# Mutating a nanobody against a Brevundimonas PEGA domain-containing protein

The target is a PEGA domain-containing protein from Brevundimonas, or possibly one domain of it: MIVVYDQQGRIQYTVDDPYPPELEETYSALEAEQADFNYHDEPQADVIGCYVDMVGRVVTPRPEMDVAVTGATLSNLPAGATVAVDSVFVVEDAPLAVTLEAVDAGAYSVRVSKWPYLDFETTMELTP

The starting nanobody, numbered sequentially along its chain, is: QVQLAESGGGLVQAGGSLRLSCAASGRDSNIDEHGWFRQAPGKERDFVAGINVFLRIKYYADSVKGRFTITRDNYKNTLYLQMDSLKPEDTAVYYCKGGRLFSGGGEGYPVWGQGTLVTVSS

Backbone model:
């Protein structure tokens, strides 16, 4: 298959075998002209949950975050992560540890995102 | 067209307290997310504390939790940072940052204040 990806290694789409031989000429021209268009032939891969590691141009599984939750504190965050509470982004460019408080006590859905990691999701009980 | 003005910085002894203020003014001065950042000499700018007005969520860097308290007066459109138990490592220029939560509404976001210097002596 062919994998098509951007400058950050985000896989945009794939082209399954068999494909027209002239497609590689078209893609080679696009890659030469567009910095955000990259491709290569991938013999056999499950590319769902993968990215391209741009150092070696290798299809690589997206890593899991090792986020620790202690009370209302998220720690061991990837540098520059985004933390969202109830699907609203509340912390961009997060430090390595963040403590949350809520004026309205209750359970909140929390998601941590940082490319190329898979999202980390949890429910946190927050208080004032 | 939002403008942010910080005040309340100064020189304080270790263990002391300061209260920073950040007044938002100008056209469309309603701010959904508000926060404080700080930059020590020769360091990157670091997150300190923030508040989301609509979710009513506050968030703090671990280094300041329990010592700093962020609050907002929605009537005055003013953000406060109460800084207690100050340490020399809290010495930095403190910046107010604000913006509106809005899908596709990142125009002019973020808005930064000019900064206010906090010096904590040992």
């Amino acid at each position: 298959m062919i994998v098509v990806y951007d400058q950050q290694g985000r896989i945009q789409y794939t082209v399954d075998d068999p494909y027209p031989p002239e497609l590689e000429e078209t893609y080679s021209a696009l890659e030469a002209e567009q910095a955000d268009f990259n491709y290569h032939d991938e013999p056999q891969a499950d590319v769902i949950g993968c990215y391209v590691d741009m150092v070696g141009r290798v299809v690589t599984p997206r890593p899991e975050m090792d986020v620790a939750v202690t009370g209302a504190t998220l720690s061991n965050l990837p540098a520059g992560a985004t933390v969202a509470v109830d699907s609203v982004f509340v912390v961009e460019d997060a430090p390595l540890a963040v403590t949350l408080e809520a004026v309205d006590a209750g359970a909140y859905s929390v998601r941590v995102s940082k490319w190329p990691y898979l999202d980390f999701e949890t429910t946190m009980e927050l208080t004032p | 067209q939002v403008q942010l003005a910080e005040s309340g910085g100064g020189l304080v002894q270790a263990g002391g307290s300061l209260r920073l203020s950040c007044a938002a003014s100008g056209r469309d001065s309603n701010i959904d997310e508000h926060g404080w950042f700080r930059q020590a000499p020769g360091k990157e700018r670091d997150f300190v504390a923030g508040i989301n007005v609509f979710l009513r969520i506050k968030y703090y860097a671990d280094s300041v939790k329990g010592r700093f308290t962020i609050t907002r007066d929605n009537y005055k459109n003013t953000l406060y940072l109460q800084m207690d138990s100050l340490k020399p490592e809290d010495t930095a220029v403190y910046y107010c940052k604000g913006g509106r939560l809005f899908s596709g509404g990142g125009e002019g976001y973020p808005v930064w204040g000019q900064g206010t210097l906090v010096t904590v002596s040992s």

All structures and binding outcomes here are computed predictions, not measurements.

## 1. Leu55Ile

Leu55Ile, in the binder's CDR2 loop, is predicted to be beneficial. The starting design cannot be placed reliably on the target, whereas this variant docks with Ile55 against target Val85, Val88 and Val90. The β-branched side chain may fit this hydrophobic patch better, although there are no earlier contacts to compare. The variant becomes the running best.

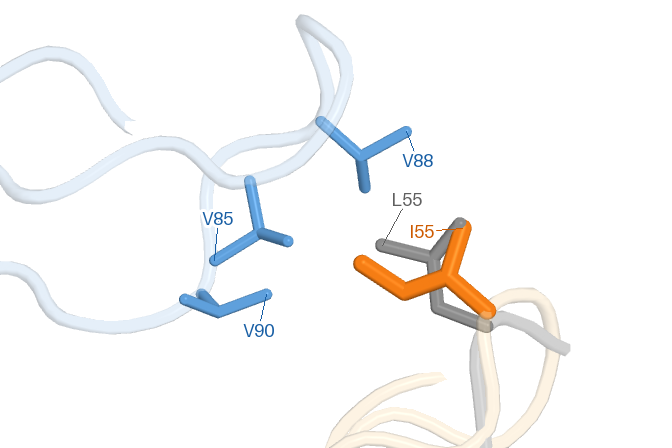
Leu55Ile near target Val85, Val88 and Val90, with the old side chain in gray, the new one in orange and target residues in blue. Dashes in these pictures mark polar contacts in a single prediction; some don't hold up in repeat predictions, and the text doesn't count them.

## 2. Lys58Ile

With Lys58Ile in CDR2, predicted affinity falls sharply. Lys58 makes a backbone-to-backbone hydrogen bond with target Glu101, and the variant has no dependable binding mode. That bond does not explain the loss, since isoleucine has the same backbone groups, but a positive charge may be useful beside the glutamate. Lys58 stays.

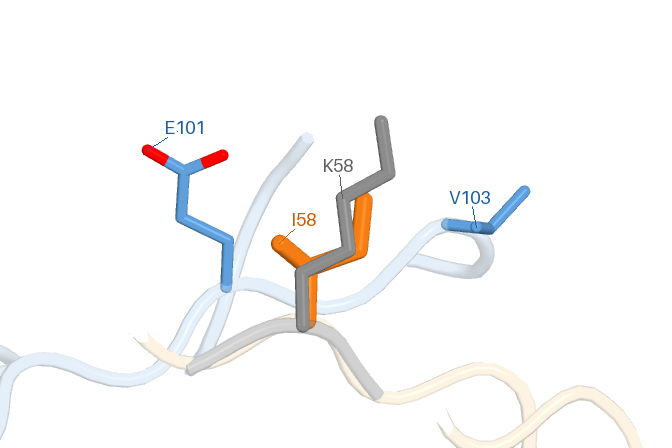
Lys58Ile beside target Glu101 and Val103.

## 3. Arg56Ile/Tyr59Val

The CDR2 pair Arg56Ile/Tyr59Val is inferior to the running best by the score. Ile56 keeps the backbone hydrogen bond to target Val103, but gives up arginine's packing on that residue and its salt bridge to target Asp104. Tyr59 hydrogen-bonds to the backbone of target Val90 and rests on Val90, Val91 and Val98. Val59 has no hydroxyl and instead contacts target Phe89, Val91, Val98 and Leu100.

Elsewhere, binder Asp62 gains a backbone hydrogen bond with target Ala97, while binder Asn52 and Ile55 lose packing. The cost cannot be assigned to either mutation, and both are dropped.

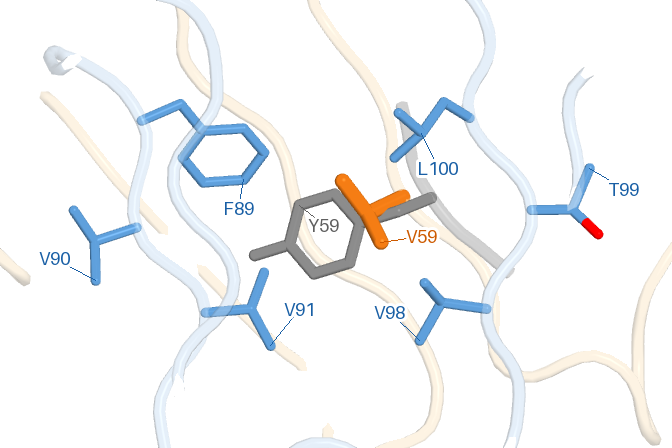
Tyr59Val among target Phe89, Val90, Val91, Val98 and Leu100.

## 4. Ile57Val

Shortening a CDR2 side chain with Ile57Val is predicted to be harmful. Ile57 lies against target Val85, Ala102 and Tyr108, but valine reaches only Tyr108. Binder Asn52 also loses its contact with target Val90. The missing methyl group probably leaves a hydrophobic site underfilled, and Ile57 is retained.

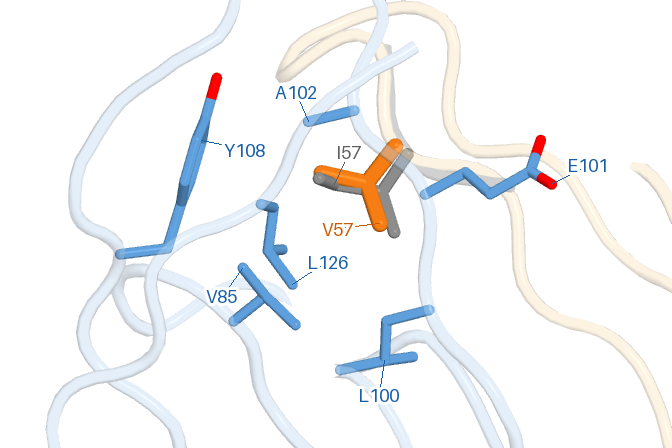
Ile57Val with target Val85, Ala102, Tyr108 and their neighbors.

## 5. Leu101Tyr

Leu101Tyr, in the binder's CDR3, is predicted to be neutral. Leucine only grazes target Val88 and Phe89, while the larger tyrosine settles against Phe89. This closer contact apparently adds little, and the running best is unchanged.

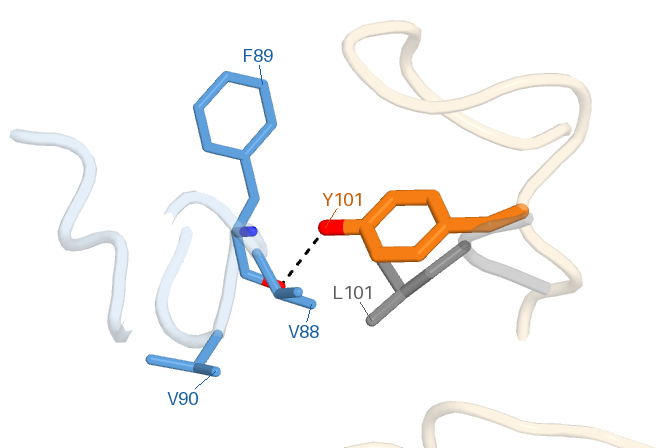
Binder Leu101Tyr next to target Val88, Phe89 and Val90.

## 6. Arg56Phe

Predicted affinity falls with Arg56Phe in CDR2. Phenylalanine preserves both the backbone hydrogen bond and the packing with target Val103, but cannot form the salt bridge to target Asp104. This points to the charge pair as arginine's advantage, a reading that also fits variant 3. Arg56 stays.

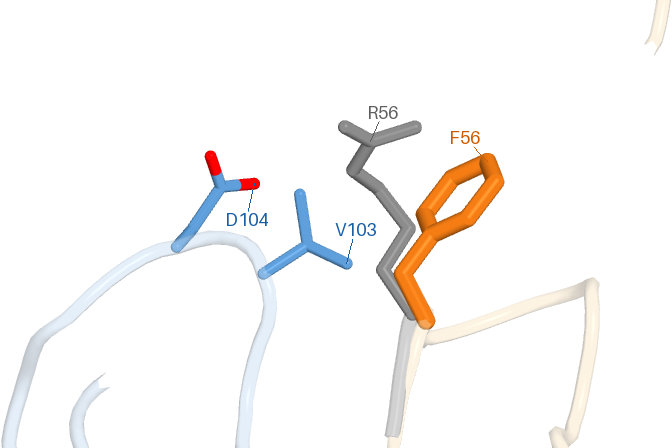
Arg56Phe beside target Val103 and Asp104.

## 7. Glu33Gln

Glu33Gln, in CDR1, is predicted to be helpful. Both side chains lie against target Val90, but glutamine also hydrogen-bonds to its backbone. An amide can donate a hydrogen bond where a carboxylate cannot, which plausibly suits it to this stretch of strand. The gain comes even though binder Glu107 now sits near the like charge of target Glu92. Gln33 joins Ile55 in the running best.

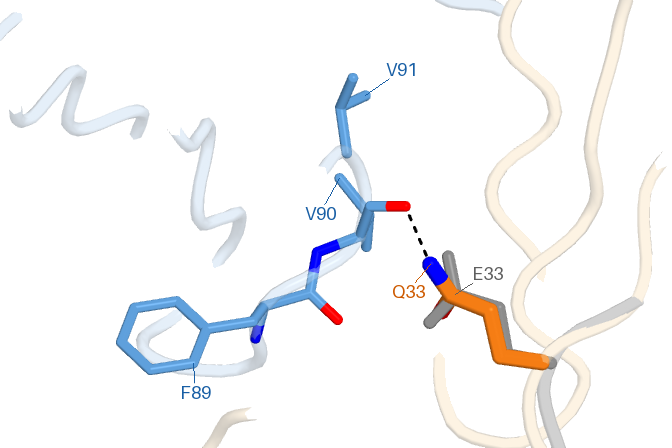
Glu33Gln alongside target Phe89, Val90 and Val91.

## 8. Ile55Tyr/Tyr59Leu

Together, the CDR2 mutations Ile55Tyr/Tyr59Leu are predicted to be deleterious. Tyr55 retains contact with target Val88 but loses Val85 and Val90. Leu59 gives up tyrosine's hydrogen bond and packing with target Val90, keeps Val91, and adds Phe89, Val98 and Leu100.

The surroundings adjust too. Binder Gln33 meets target Phe89, binder Phe47 meets target Val91, and binder Asn52 trades packing on target Val90 for a hydrogen bond to the Val88 backbone. Poorer coverage of the valine patch may outweigh these gains, but neither mutation is isolated. Neither is kept.

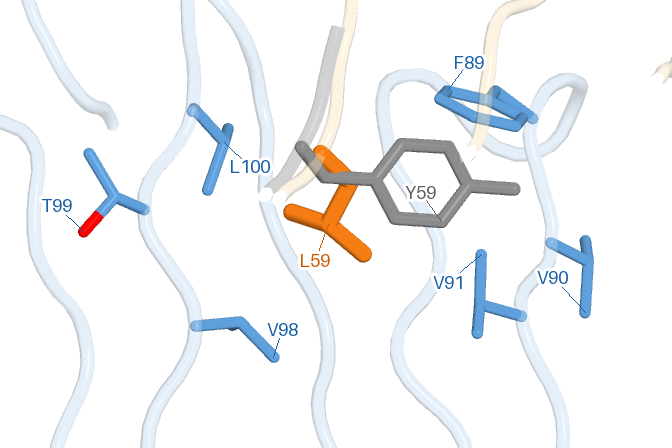
Tyr59Leu among target Phe89, Val90, Val91, Val98 and Leu100.

## 9. Asn52Tyr

The CDR2 variant Asn52Tyr is far inferior by the score. Asn52 sits against target Val90, and with tyrosine in its place no credible complex emerges. There is probably too little room for an aromatic ring so close to the target strand. Asn52 remains.

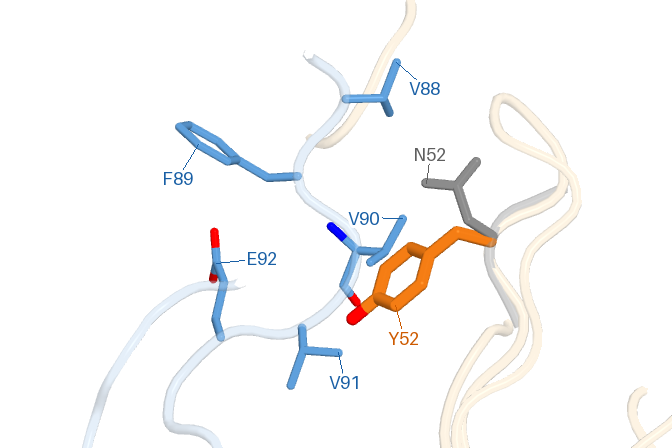
Asn52Tyr, overlaid on the earlier design's pose, near target Val88 through Glu92.

## 10. Arg56Tyr/Tyr59Glu

When CDR2 carries Arg56Tyr/Tyr59Glu, predicted affinity falls steeply. The nanobody no longer docks in a reliable orientation. Tyr56 removes the charge that pairs with target Asp104, and Glu59 puts a carboxylate where a ring covered target Val90 and Val91. Either change could hurt, and both are discarded.

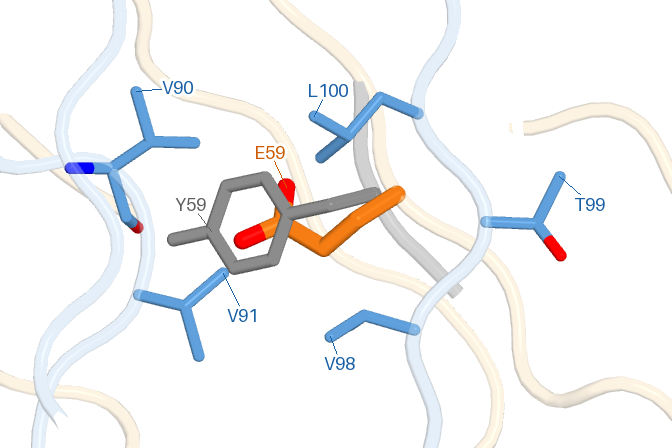
Tyr59Glu with target Val90, Val91, Val98, Thr99 and Leu100.

## 11. Pro110Lys

Pro110Lys in CDR3 leaves predicted affinity about the same. Proline makes no persistent target contact, whereas lysine forms a salt bridge with target Glu92, and binder Glu107 is no longer close to that residue. Binder Asn52 gains a hydrogen bond to the backbone of target Phe89, and binder Asp62 loses packing on target Ala97. The new charge pair may be too exposed to water to matter much. The running best keeps Pro110.

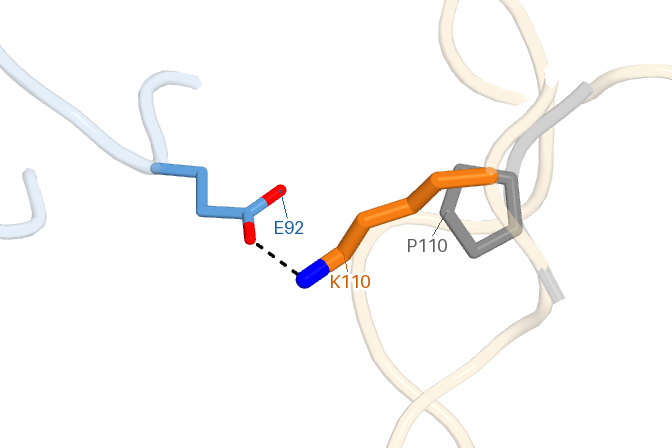
Pro110Lys near target Glu92.

## 12. Tyr59Asp/Gly104Ser

Tyr59Asp/Gly104Ser, spanning CDR2 and CDR3, is predicted to be strongly deleterious. In the running best, Tyr59 covers target Val90 and Val91, and binder Gly104 just brushes target Phe89. The variant cannot be positioned with confidence. As in variant 10, an acid at position 59 would face hydrophobic side chains, a likely penalty, although in both cases a partner mutation may contribute. The pair is set aside.

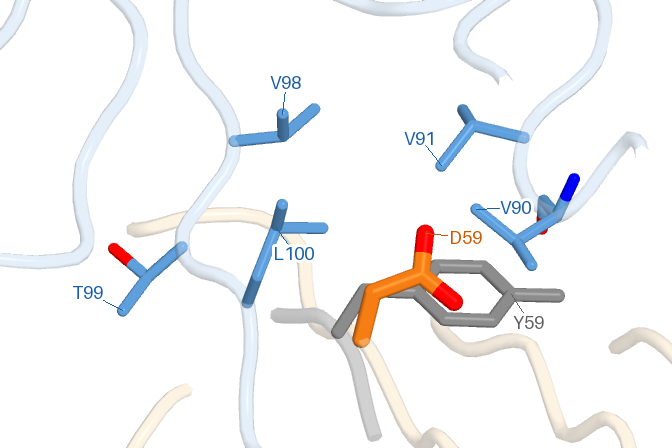
Tyr59Asp with target Val90, Val91, Val98, Thr99 and Leu100.

## 13. Ile57Arg

Ile57Arg in CDR2 is predicted to be very harmful. Isoleucine nestles among target Val85, Ala102 and Tyr108, while the arginine variant finds no well-defined placement. A long, charged side chain is presumably hard to accommodate in this largely nonpolar site. Ile57 stays.

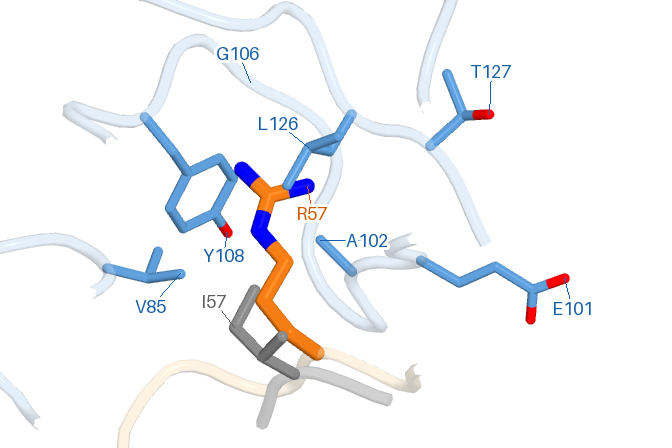
Ile57Arg, overlaid on the earlier design's pose, near target Val85, Ala102, Tyr108 and Leu126.

## 14. Tyr59Met/Pro110Lys

With Tyr59Met/Pro110Lys, in CDR2 and CDR3, predicted affinity rises. Met59 loses tyrosine's hydrogen bond and packing with target Val90, but extends into a hydrophobic cluster of target Val83, Phe89, Val91, Val98 and Leu100. Lys110, replacing a proline with no lasting contact, only skims target Glu92.

Binder Gln33, Phe47 and Asn52 rearrange their contacts as in variant 8. Binder Ile57 loses target Val85, and binder Glu107 is no longer near target Glu92. Because Pro110Lys alone is neutral on the same background, Met59 is the likelier source of the gain, though the two could cooperate. Its flexible chain reaches target Val83, which valine and leucine at this position do not. Both mutations enter the running best.

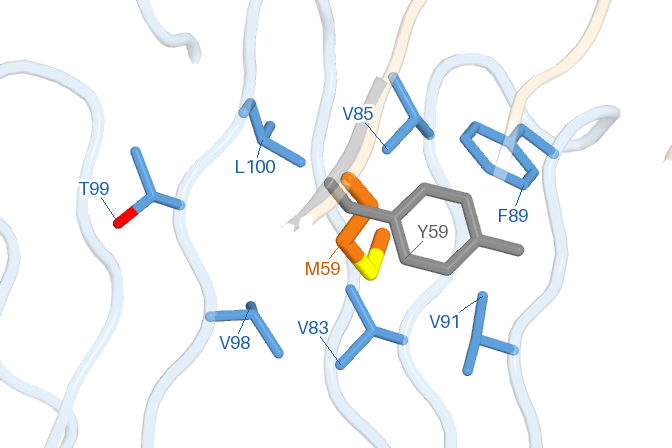
Tyr59Met among target Val83, Phe89, Val91, Val98 and Leu100.

## 15. Ile57Leu

The CDR2 mutation Ile57Leu is predicted to be harmless, with no clear benefit. Ile57 now contacts target Phe89, Ala102 and Tyr108. Leucine keeps these and adds target Val85 and Leu100, while binder Met59 loses target Val83. The two isomers seem to fill the site about equally well, and the running best keeps isoleucine.

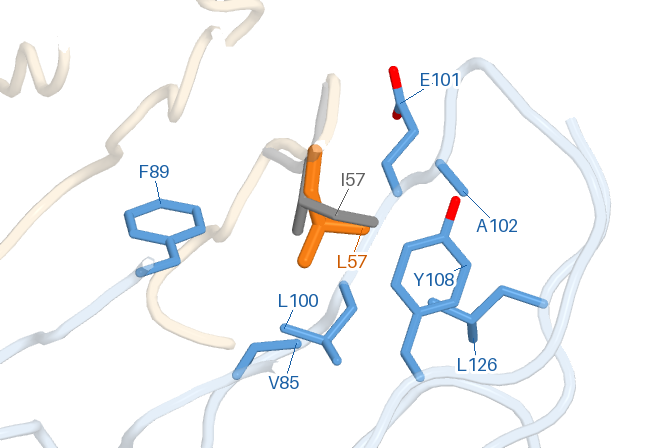
Ile57Leu with target Val85, Phe89, Leu100, Ala102 and Tyr108.

## 16. Leu101Tyr

On the present background, Leu101Tyr in CDR3 is level with the running best by the score. Binder Leu101 has no stable target contact, whereas tyrosine hydrogen-bonds to the backbone of target Ser87 and rests on Val88 and Val90. Binder Ile55 also gains target Phe89, and binder Lys65 forms a salt bridge with target Glu101. These added contacts leave the flat result unexplained, and the mutation is not adopted.

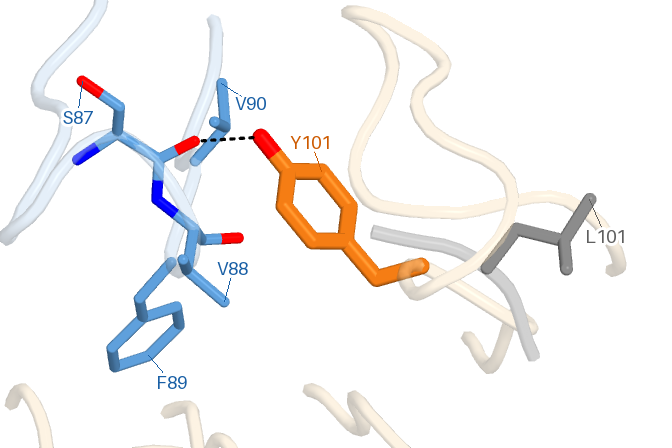
Binder Leu101Tyr next to target Ser87, Val88, Phe89 and Val90.

## 17. Gly50Ala/Ile57Phe

Gly50Ala/Ile57Phe, both in CDR2, is predicted to be highly deleterious. Ala50 presses against target Phe89, which glycine scarcely reaches. Phe57 keeps isoleucine's partners and adds target Val85, Leu100, Glu101 and Leu126, while binder Ala61 loses target Pro95. The contacts alone do not account for so large a drop. Extra bulk at either position may crowd the interface, and neither mutation is kept.

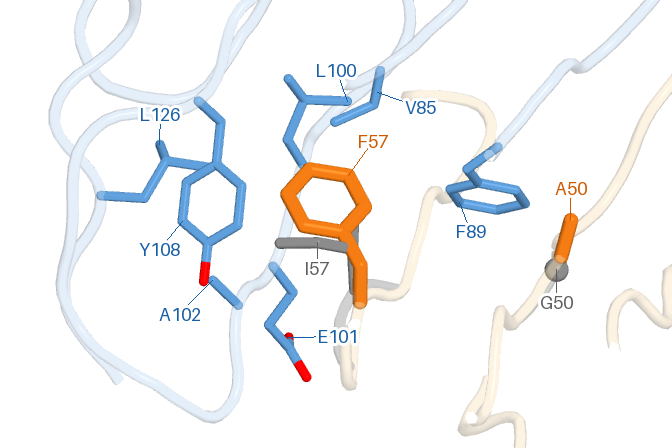
Ile57Phe and Gly50Ala with target Val85, Phe89, Leu100, Ala102, Tyr108 and Leu126.

## The final design and what the target favors

The overall best is variant 14, which carries Glu33Gln/Leu55Ile/Tyr59Met/Pro110Lys. It is far superior to the start by the score, and its interface is predicted with confidence.

Its sequence is: QVQLAESGGGLVQAGGSLRLSCAASGRDSNIDQHGWFRQAPGKERDFVAGINVFIRIKMYADSVKGRFTITRDNYKNTLYLQMDSLKPEDTAVYYCKGGRLFSGGGEGYKVWGQGTLVTVSS

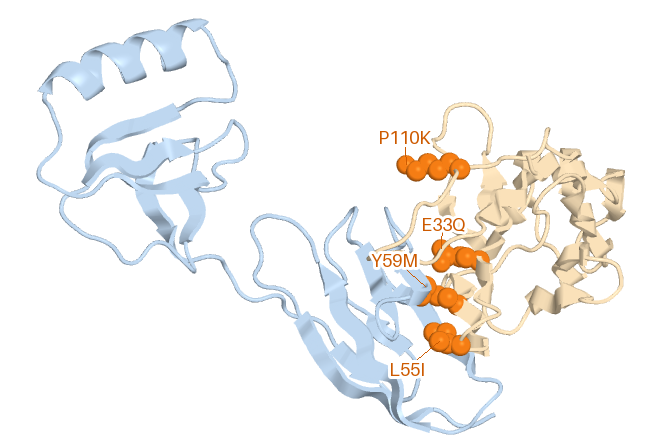
The whole final complex, with the target in pale blue, the binder in pale orange and side chains that differ from the start as orange spheres.

The predictions favor a binder that pairs CDR2 and the following framework with a target strand. Binder Arg56, Lys58, Tyr60 and Asp62 make backbone hydrogen bonds with target Val103, Glu101, Thr99 and Ala97, respectively. Positive side chains appear useful along this stretch, with Arg56 pairing with target Asp104 and Lys58 with target Glu101.

Beside this strand, the predictions favor medium-sized hydrophobic side chains on the binder: isoleucine at 55 against target Val85 and Val88, isoleucine or leucine at 57 against target Ala102 and Tyr108, and probably methionine at 59 in the cluster around target Phe89 and Val98. Binder Phe47 adds packing on target Val91 and Pro95. Neutral amides suit binder positions 33 and 52, where they hydrogen-bond to the target backbone at Val90 and Val88.

The predictions disfavor removing the binder's positive charge at 56 or 58, placing a large ring at 52, and shortening or charging the side chain at 57. Acids at 59, rings at 55 or 57, and added bulk at 50 also look unfavorable, though that evidence comes only from paired mutations. Extra contacts from CDR3 positions 101 and 110 bring little predicted gain on their own.